The target was a bacterial polymerase beta nucleotidyltransferase domain-containing protein.

Target sequence: MAQRPRALHLEAARQRLEEREQTVLNRNAKLQQQANEEANAMVALIARNYNPRRIYQWGSLLRPGAFKPYSDIDIAIEGVTDAERFFGLLGEVQTLSRFPLDIVQLEKIAPEYADDIRRHGKIVYERE

Starting nanobody, numbered sequentially along the chain: QVQLVESGGGLVQAGGSLRLSCAASGSISSINMYGWYRQAPGKERELVAAILVLTDQTYYADSVKGRFTISRDNAKNTVYLQMNSLKPEDTAVYYCAALDLSRSETYWGQGTQVTVSS

Folding the sequences together gives this model.
């Protein structure tokens, strides 16, 4: 008798937890879609204005469900080594982003980290 | 027309600290981003740090992350670079820069020397 009312009460609590989890998942999926659109716009801008050799993405944006409200858009650029041009690039892409950016020059980071990005990152632009 | 005047450079022992200042004046209302560059003799110019005017979002070169902090005092139209845990490799001329996207212009200061002795 008492076990059945208690089991139903726990089931209602479980259902409320599942609804909260689904709300968070839906919000994060929408944020990831927005970040993907912004990243695509950044890649197009960089390719058009700065003549990079390659552009890579990495990090949580590549994994479905891994992007959170505090996540960065992670972009690596190969072939824009001039410091003045890179300063301009940073300024332009910042106008396209609502998310924190982690933008790196592959030539300016530790070689093993650059090699890791080249091997496991997604190429999103490559010059002919 | 934008003028940038750097100050605060000097000689310091390794492990020490310096704070660079960049006073901005002139037509600065359309500046989008401020930055600090450095150039050591025989080396390419390096972007050290940048700060977006609208949001104060920052960028740092890997070689200075955790040691340097860029900041702004909007009331004084001044950009700072706090440099901690200085190394001899940080020895360079440091330049302030300002980006005006609406005019497609980058403005430069005259530079201030930072020398870190071992």
């Amino acid at each position: 008798m008492a076990q059945r009312p208690r089991a139903l009460h726990l089931e209602a609590a479980r259902q409320r937890l599942e609804e909260r989890e689904q709300t968070v998942l839906n919000r994060n999926a929408k944020l990831q879609q927005q970040a993907n659109e912004e990243a695509n716009a950044m890649v197009a801008l960089i390719a058009r204005n700065y003549n990079p050799r390659r552009i890579y993405q990495w990090g949580s944006l590549l994994r479905p469900g891994a992007f959170k409200p505090y996540s960065d858009i992670d972009i690596a650029i190969e072939g824009v080594t001039d410091a003045e041009r890179f300063f301009g690039l940073l300024g332009e892409v910042q106008t396209l982003s609502r998310f924190p950016l982690d933008i790196v020059q592959l030539e300016k980071i530790a070689p093993e980290y650059a090699d890791d990005i080249r091997r496991h990152g997604k190429i999103v632009y490559e010059r002919e | 027309q934008v003028q940038l005047v750097e100050s605060g450079g000097g000689l310091v022992q390794a492990g020490g600290s310096l704070r660079l200042s960049c006073a901005a004046s002139g037509s600065i209302s359309s500046i989008n981003m401020y930055g600090w560059y450095r150039q050591a003799p025989g080396k390419e110019r390096e972007l050290v740090a940048a700060i977006l005017v609208l949001t104060d979002q920052t960028y740092y070169a890997d070689s200075v992350k955790g040691r340097f902090t860029i900041s702004r005092d909007n009331a004084k139209n001044t950009v700072y670079l706090q440099m901690n845990s200085l190394k001899p490799e940080d020895t360079a001329v440091y330049y302030c820069a300002a980006l005006d996207l609406s005019r497609s212009e980058t403005y430069w200061g005259q530079g201030t020397q930072v020398t870190v002795s071992s």

Nothing was measured at the bench, and all structures and effects on binding described here are computational predictions.

The first mutant carried L99I in CDR3, where the leucine lay against target F87, G88 and G91. In this variant, recognition of the target was predicted to be poorer, and the starting design remained the template. No reliable binding mode emerged, so the cause was uncertain, although branching next to the backbone may fit this glycine-rich stretch of helix less well.

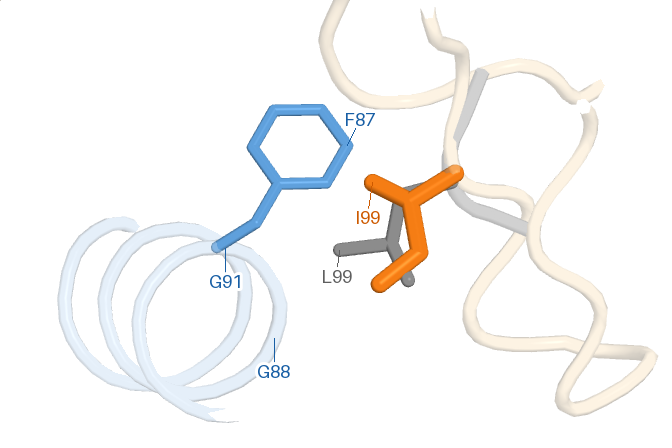
L99I beside target F87, G88 and G91, with the old side chain in gray, the new one in orange and target residues in blue. Here and below, any dashes link polar atoms that lie close in one sampled model; the text counts only contacts that most of the models share.

A50G and L52I altered two CDR2 residues that touched target F87 and Q94, respectively. As a result of the pair, predicted affinity was neither gained nor lost, and the template was kept. I52 still met Q94, whereas G50 had no stable contact and binder M33 lost target G91, losses that were apparently minor or offset.

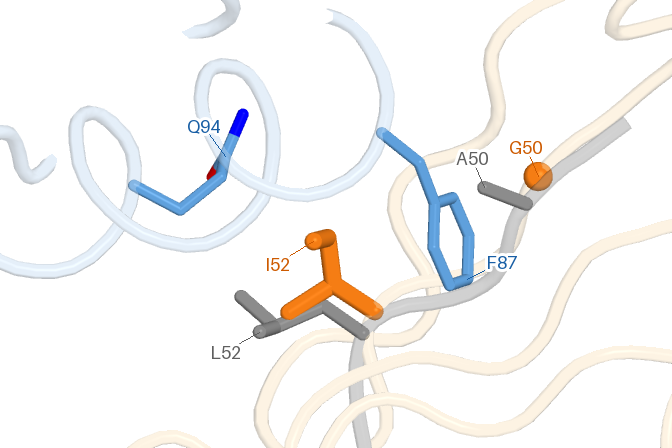
L52I and A50G with target F87 and Q94.

The next mutant combined L52Q with Q57W. Binder L52 rested on target Q94, while Q57 only grazed target Q94, F99, P100 and L101. Incorporating both mutations was predicted to boost affinity, and this mutant became the template. Q52 preserved the contact with Q94, and W57 settled against target Q94 and L101. The broad indole ring probably turned a glancing approach into real packing, although neither mutation was tested alone.

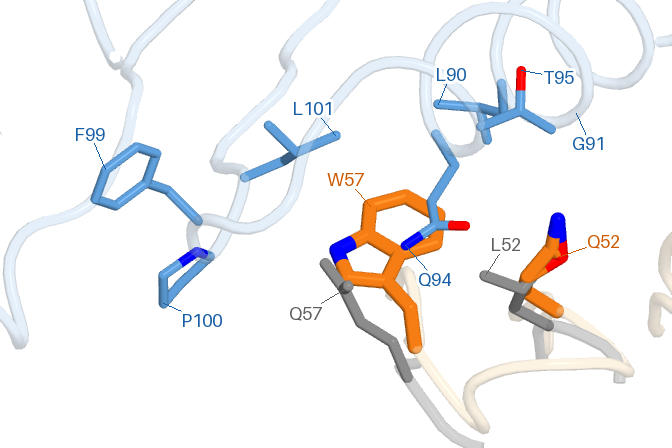
Q57W and L52Q with target L90, G91, Q94, T95 and the F99 to L101 segment.

In CDR3, L99Y and L101D replaced a leucine touching target F87 and G88 and another touching target E92. This variant was modelled as a weaker binder than the template and was set aside. Y99 kept both contacts, but D101 scarcely reached E92. Elsewhere, binder N32 gained a hydrogen bond to the target G91 backbone, and T106 met target E84. Repulsion between D101 and E92 was a plausible cause, though the tyrosine may have contributed.

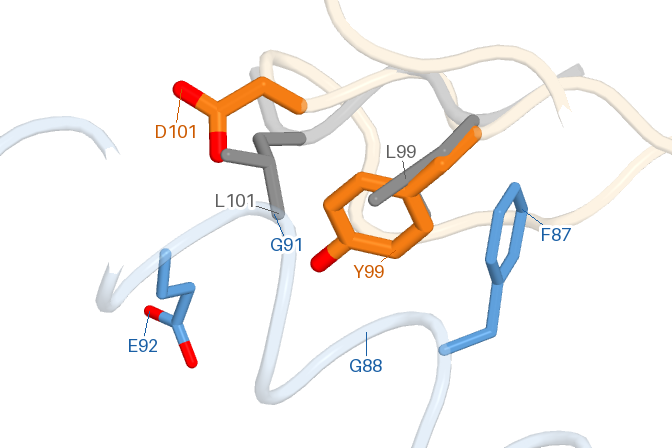
L99Y and L101D with target F87, G88, G91 and E92.

M33Q changed a CDR1 methionine that lay across target F87, L90 and G91. When it was applied, computed binding went up, and the mutation was carried forward. Q33 hydrogen-bonded to the backbone of F87 and G91 while still touching F87 and L90, although binder L99 lost target G88. Glycine leaves a helix backbone unusually accessible, which probably suited an amide with about the reach of methionine.

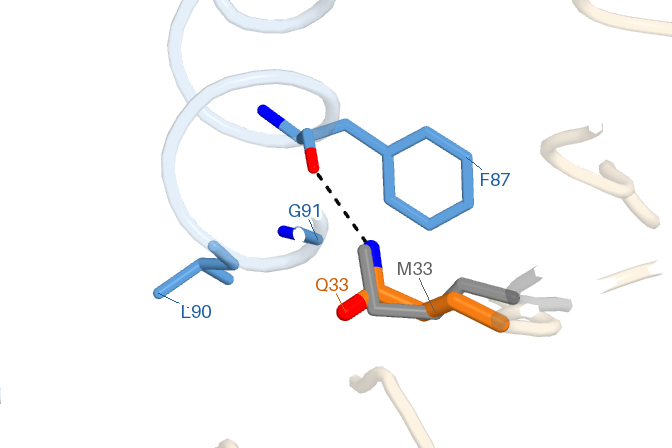
M33Q with target F87, L90 and G91.

Q52N and T106S trimmed binder side chains that contacted target Q94 and F87, respectively. Introduced together, they were a predicted improvement for binding, and both entered the template. N52 stayed on Q94, S106 formed a hydrogen bond to target E84, and binder L99 regained target G88. Pairing a hydroxyl with a carboxylate may have helped, but the two contributions could not be separated.

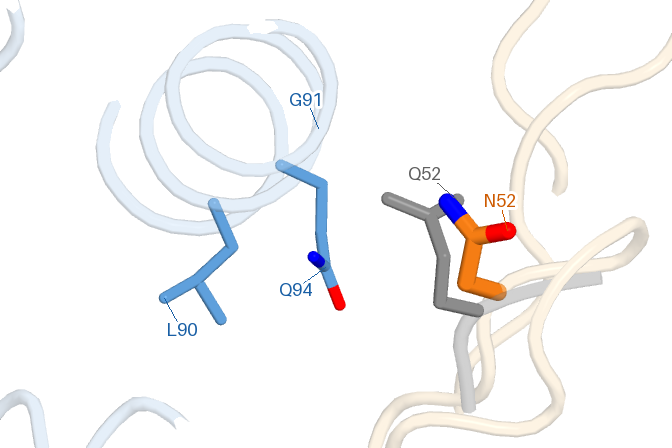
Q52N with target L90, G91 and Q94.

W57R replaced the binder tryptophan, which in this template touched target Q94 and L101 and hydrogen-bonded to the backbone of the latter. Predicted recognition was poorer in this variant, so W57 stayed. R57 contacted target Q94 and R98 and bonded to the backbone of S97, R98 and F99, while binder N52 gained a hydrogen bond to Q94. These extra polar interactions apparently did not make up for losing the ring's hold on target L101.

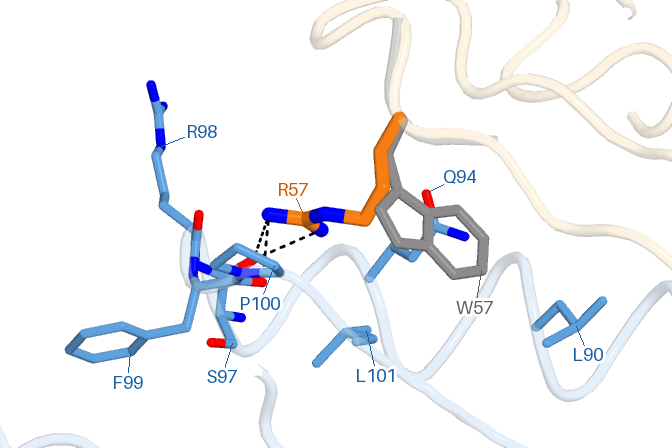
W57R with target L90, Q94 and the S97 to L101 segment.

W57R was then paired with I31L, at a CDR1 position that, unlike W57, made no lasting contact with the target. As a result, much predicted affinity was lost, and the template stood. L31 remained unengaged, R57 bonded to the target backbone from S97 to F99 without packing against Q94 or L101, and binder A50 lost target F87. The additional lost packing may explain why the pair fared worse than W57R alone.

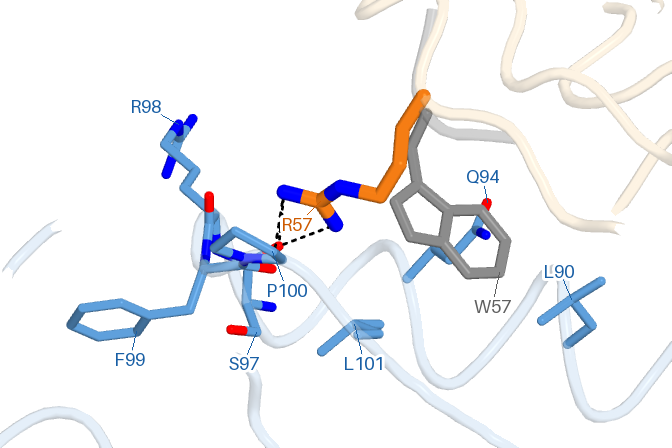
W57R in the mutant also carrying I31L, with target L90, Q94 and S97 to L101.

Another mutant joined T55N to W57R, altering a CDR2 threonine that only brushed target Q94 along with the tryptophan packed against it. Incorporating the two was predicted to reduce affinity sharply, and neither was retained. N55 held no stable contact, and R57 again turned to the target's S97 to F99 backbone. Withdrawal of both side chains from Q94 may have added to the cost of leaving target L101.

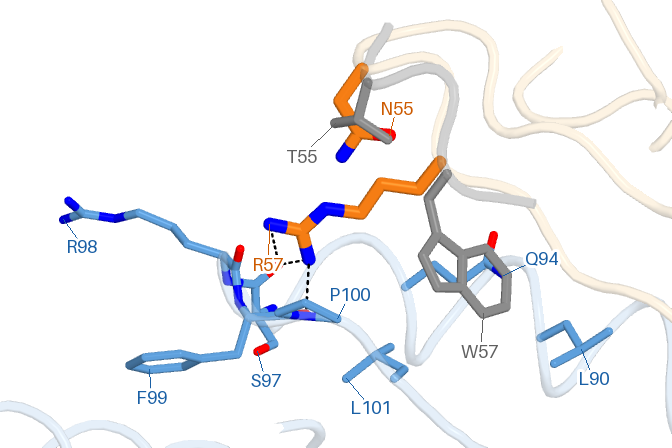
W57R and T55N with target L90, Q94 and S97 to L101.

Q33W exchanged the binder glutamine that touched target F87 and bonded to the F87 and G91 backbone. This variant was predicted to be a far weaker binder than the template and was discarded. It could not be placed on the target with confidence. The indole was probably too bulky for a site so near the helix, and it could not reproduce the amide's hydrogen bonds.

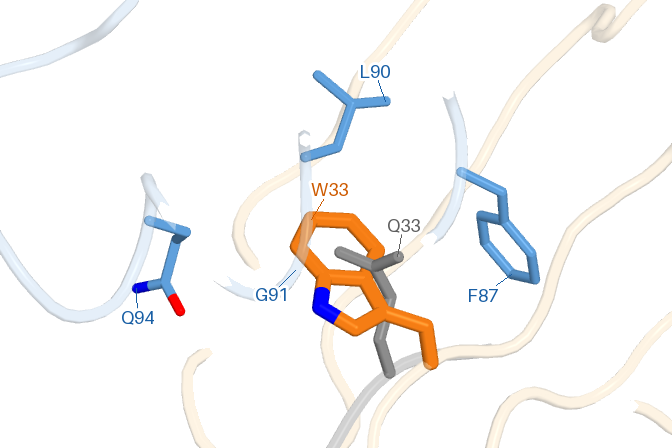
Q33W with target F87, L90, G91 and Q94.

Y59D and A97Y changed a CDR2 tyrosine lying on target F86 and L90 and a CDR3 alanine against target F87. With both applied, computed binding went down steeply, and the template was unchanged. No dependable complex was obtained. A charge facing hydrophobic residues and a large ring in place of a methyl group could each have been disruptive.

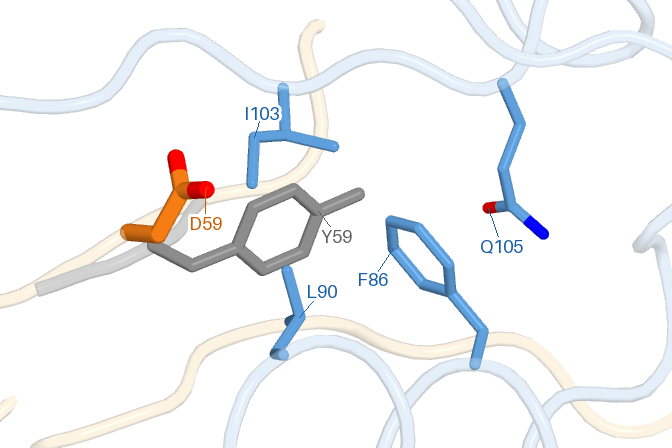
Y59D, superimposed on the template's pose, with target F86, L90, I103 and Q105.

W57R was also combined with D100T. Binder W57 engaged target Q94 and L101, whereas D100 in CDR3 had no persistent partner on the target. Introduced together, the mutations were a large setback for predicted binding and were dropped. R57 bonded to the target's S97 to F99 backbone and T100 stayed unengaged, but binder L99 and L101 lost target G88 and E92, respectively. This suggested that D100 helped to position its CDR3 neighbours.

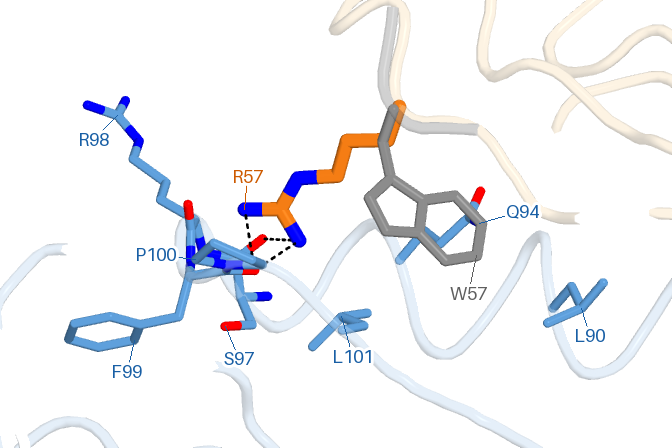
W57R in the mutant also carrying D100T, with target L90, Q94 and S97 to L101.

Y59E and L101R replaced the binder residues covering target F86 and L90 and target E92, respectively. In this variant, modelled recognition was far poorer, and the template was retained. No reliable binding mode was found, leaving no evidence that R101 paired with E92. As with Y59D, an acid facing the hydrophobic patch was a likely liability, but neither mutant isolated it.

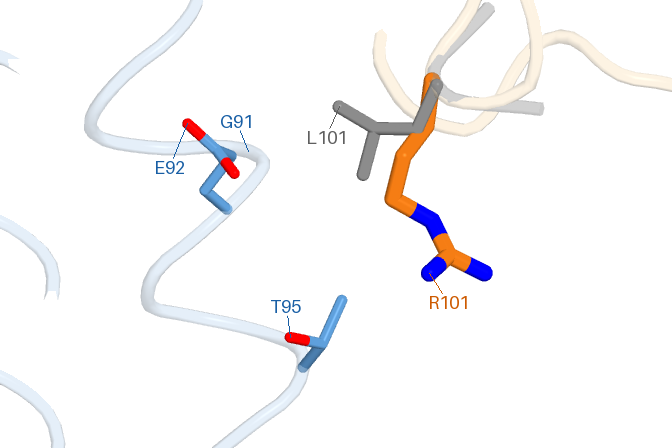
L101R, superimposed on the template's pose, with target G91, E92 and T95.

L54G removed a CDR2 side chain that had no consistent contact with the target. Predicted affinity was neither gained nor lost as a result, and the mutation was not adopted. G54 was likewise unengaged, in keeping with a position outside the interface.

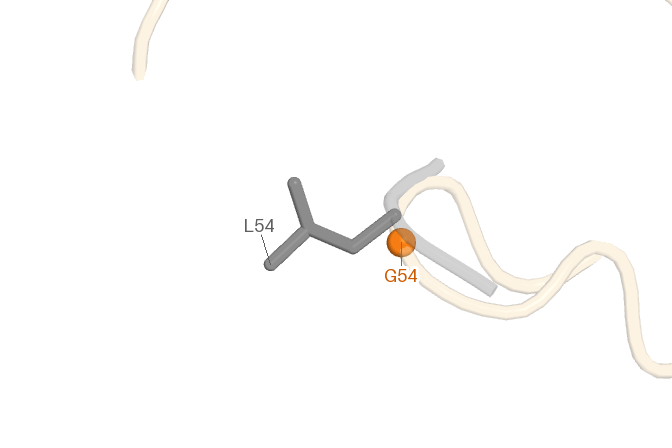
L54G, with no target residue near enough to be drawn.

A97N changed the CDR3 alanine that sat against target F87. Incorporating it was expected to reduce affinity greatly, so alanine was kept. The complex could not be modelled with confidence. Taken with the mutant containing A97Y, this suggested that the space beside F87 accommodated only a small, preferably nonpolar, side chain.

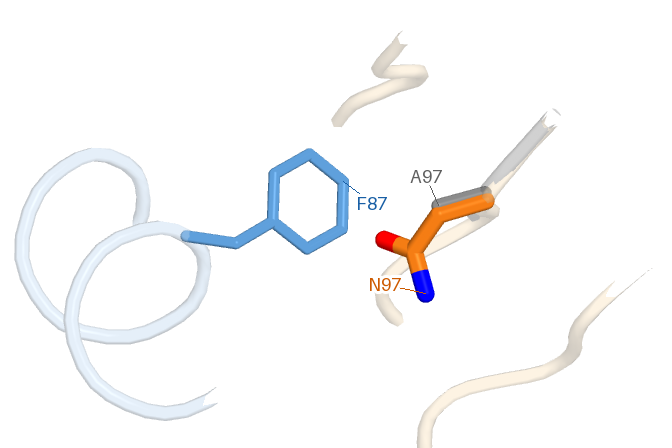
A97N, superimposed on the template's pose, with target F87.

Q33F and N52R replaced two binder amides, the first bonded to the target F87 and G91 backbone and the second resting on target Q94. The variant was a weaker predicted binder than the template and was not taken forward. F33 touched F87 and G91 without hydrogen bonds, and R52 stayed on Q94. Binder W57 gained a hydrogen bond to Q94, and binder L101 reached G91. These gains may not have repaid the lost backbone bonds, though R52 could have shared the cost.

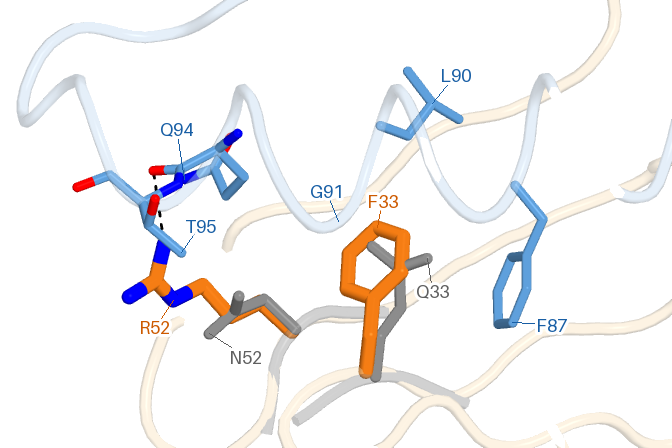
Q33F and N52R with target F87, L90, G91, Q94 and T95.

Y34F removed the hydroxyl from a CDR1 tyrosine that only skimmed target F87. When it was applied, computed binding stayed essentially flat, and the template kept its tyrosine. F34 made the same marginal contact, so the hydroxyl appeared to matter little.

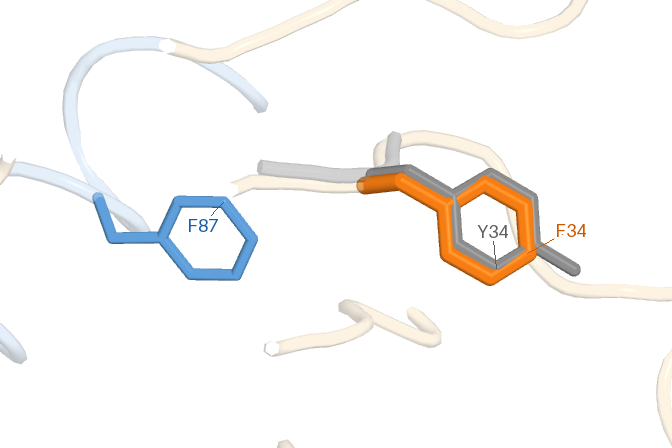
Y34F with target F87.

Q33I and W57I placed isoleucine at the binder positions that bonded to the target backbone at F87 and G91 and at L101, respectively. Introduced together, they were a major setback for predicted binding and were rejected. I33 lay against target F87, L90 and G91, and binder L101 gained G91, but I57 only grazed target Q94, S97, F99 and L101. Hydrophobicity alone seemed a poor substitute for the hydrogen bonds and the reach of the indole.

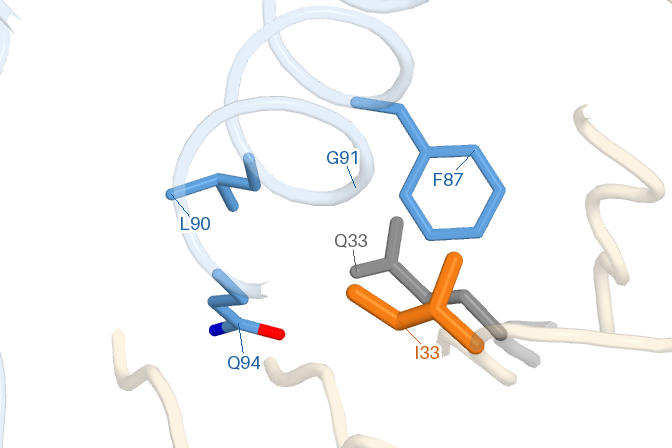
Q33I with target F87, L90, G91 and Q94.

The best design overall carried M33Q, L52N, Q57W and T106S relative to the starting nanobody. It was predicted to bind far better than the start, and its interface was modelled with confidence.

Final sequence: QVQLVESGGGLVQAGGSLRLSCAASGSISSINQYGWYRQAPGKERELVAAINVLTDWTYYADSVKGRFTISRDNAKNTVYLQMNSLKPEDTAVYYCAALDLSRSESYWGQGTQVTVSS

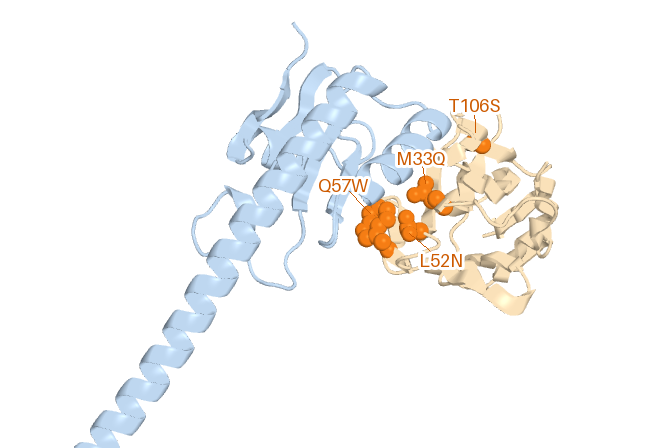
The final complex, with the target in pale blue, the binder in pale orange and the side chains that differ from the start as orange spheres.

The predictions favored a binder that surrounded target F87 with closely fitting nonpolar side chains, supplied by L47, A50, A97 and L99, and covered target F86 and L90 with the aromatic Y59. Alanine was preferred at position 97 and leucine at 99. They also favored two side chains that combined packing with hydrogen bonds to the target backbone: glutamine at 33, facing F87 and G91, and tryptophan at 57, facing Q94 and L101. Small polar residues at 52 and 106, meeting target Q94 and E84, were favored as a pair. Binder L101, W108 and D62 completed the interface against target E92, E84 and I109, respectively, although the last two binder positions were never varied.

The predictions disfavored larger residues at 97, aromatic or branched hydrophobic residues at 33, isoleucine at 99 and arginine at 57. Isoleucine at 57, acids at 59 and charges at 101 also appeared only in mutants of lower predicted affinity, though always alongside a second mutation. Additional hydrogen bonds were not enough in themselves, and seemed to help only where the surrounding packing was preserved.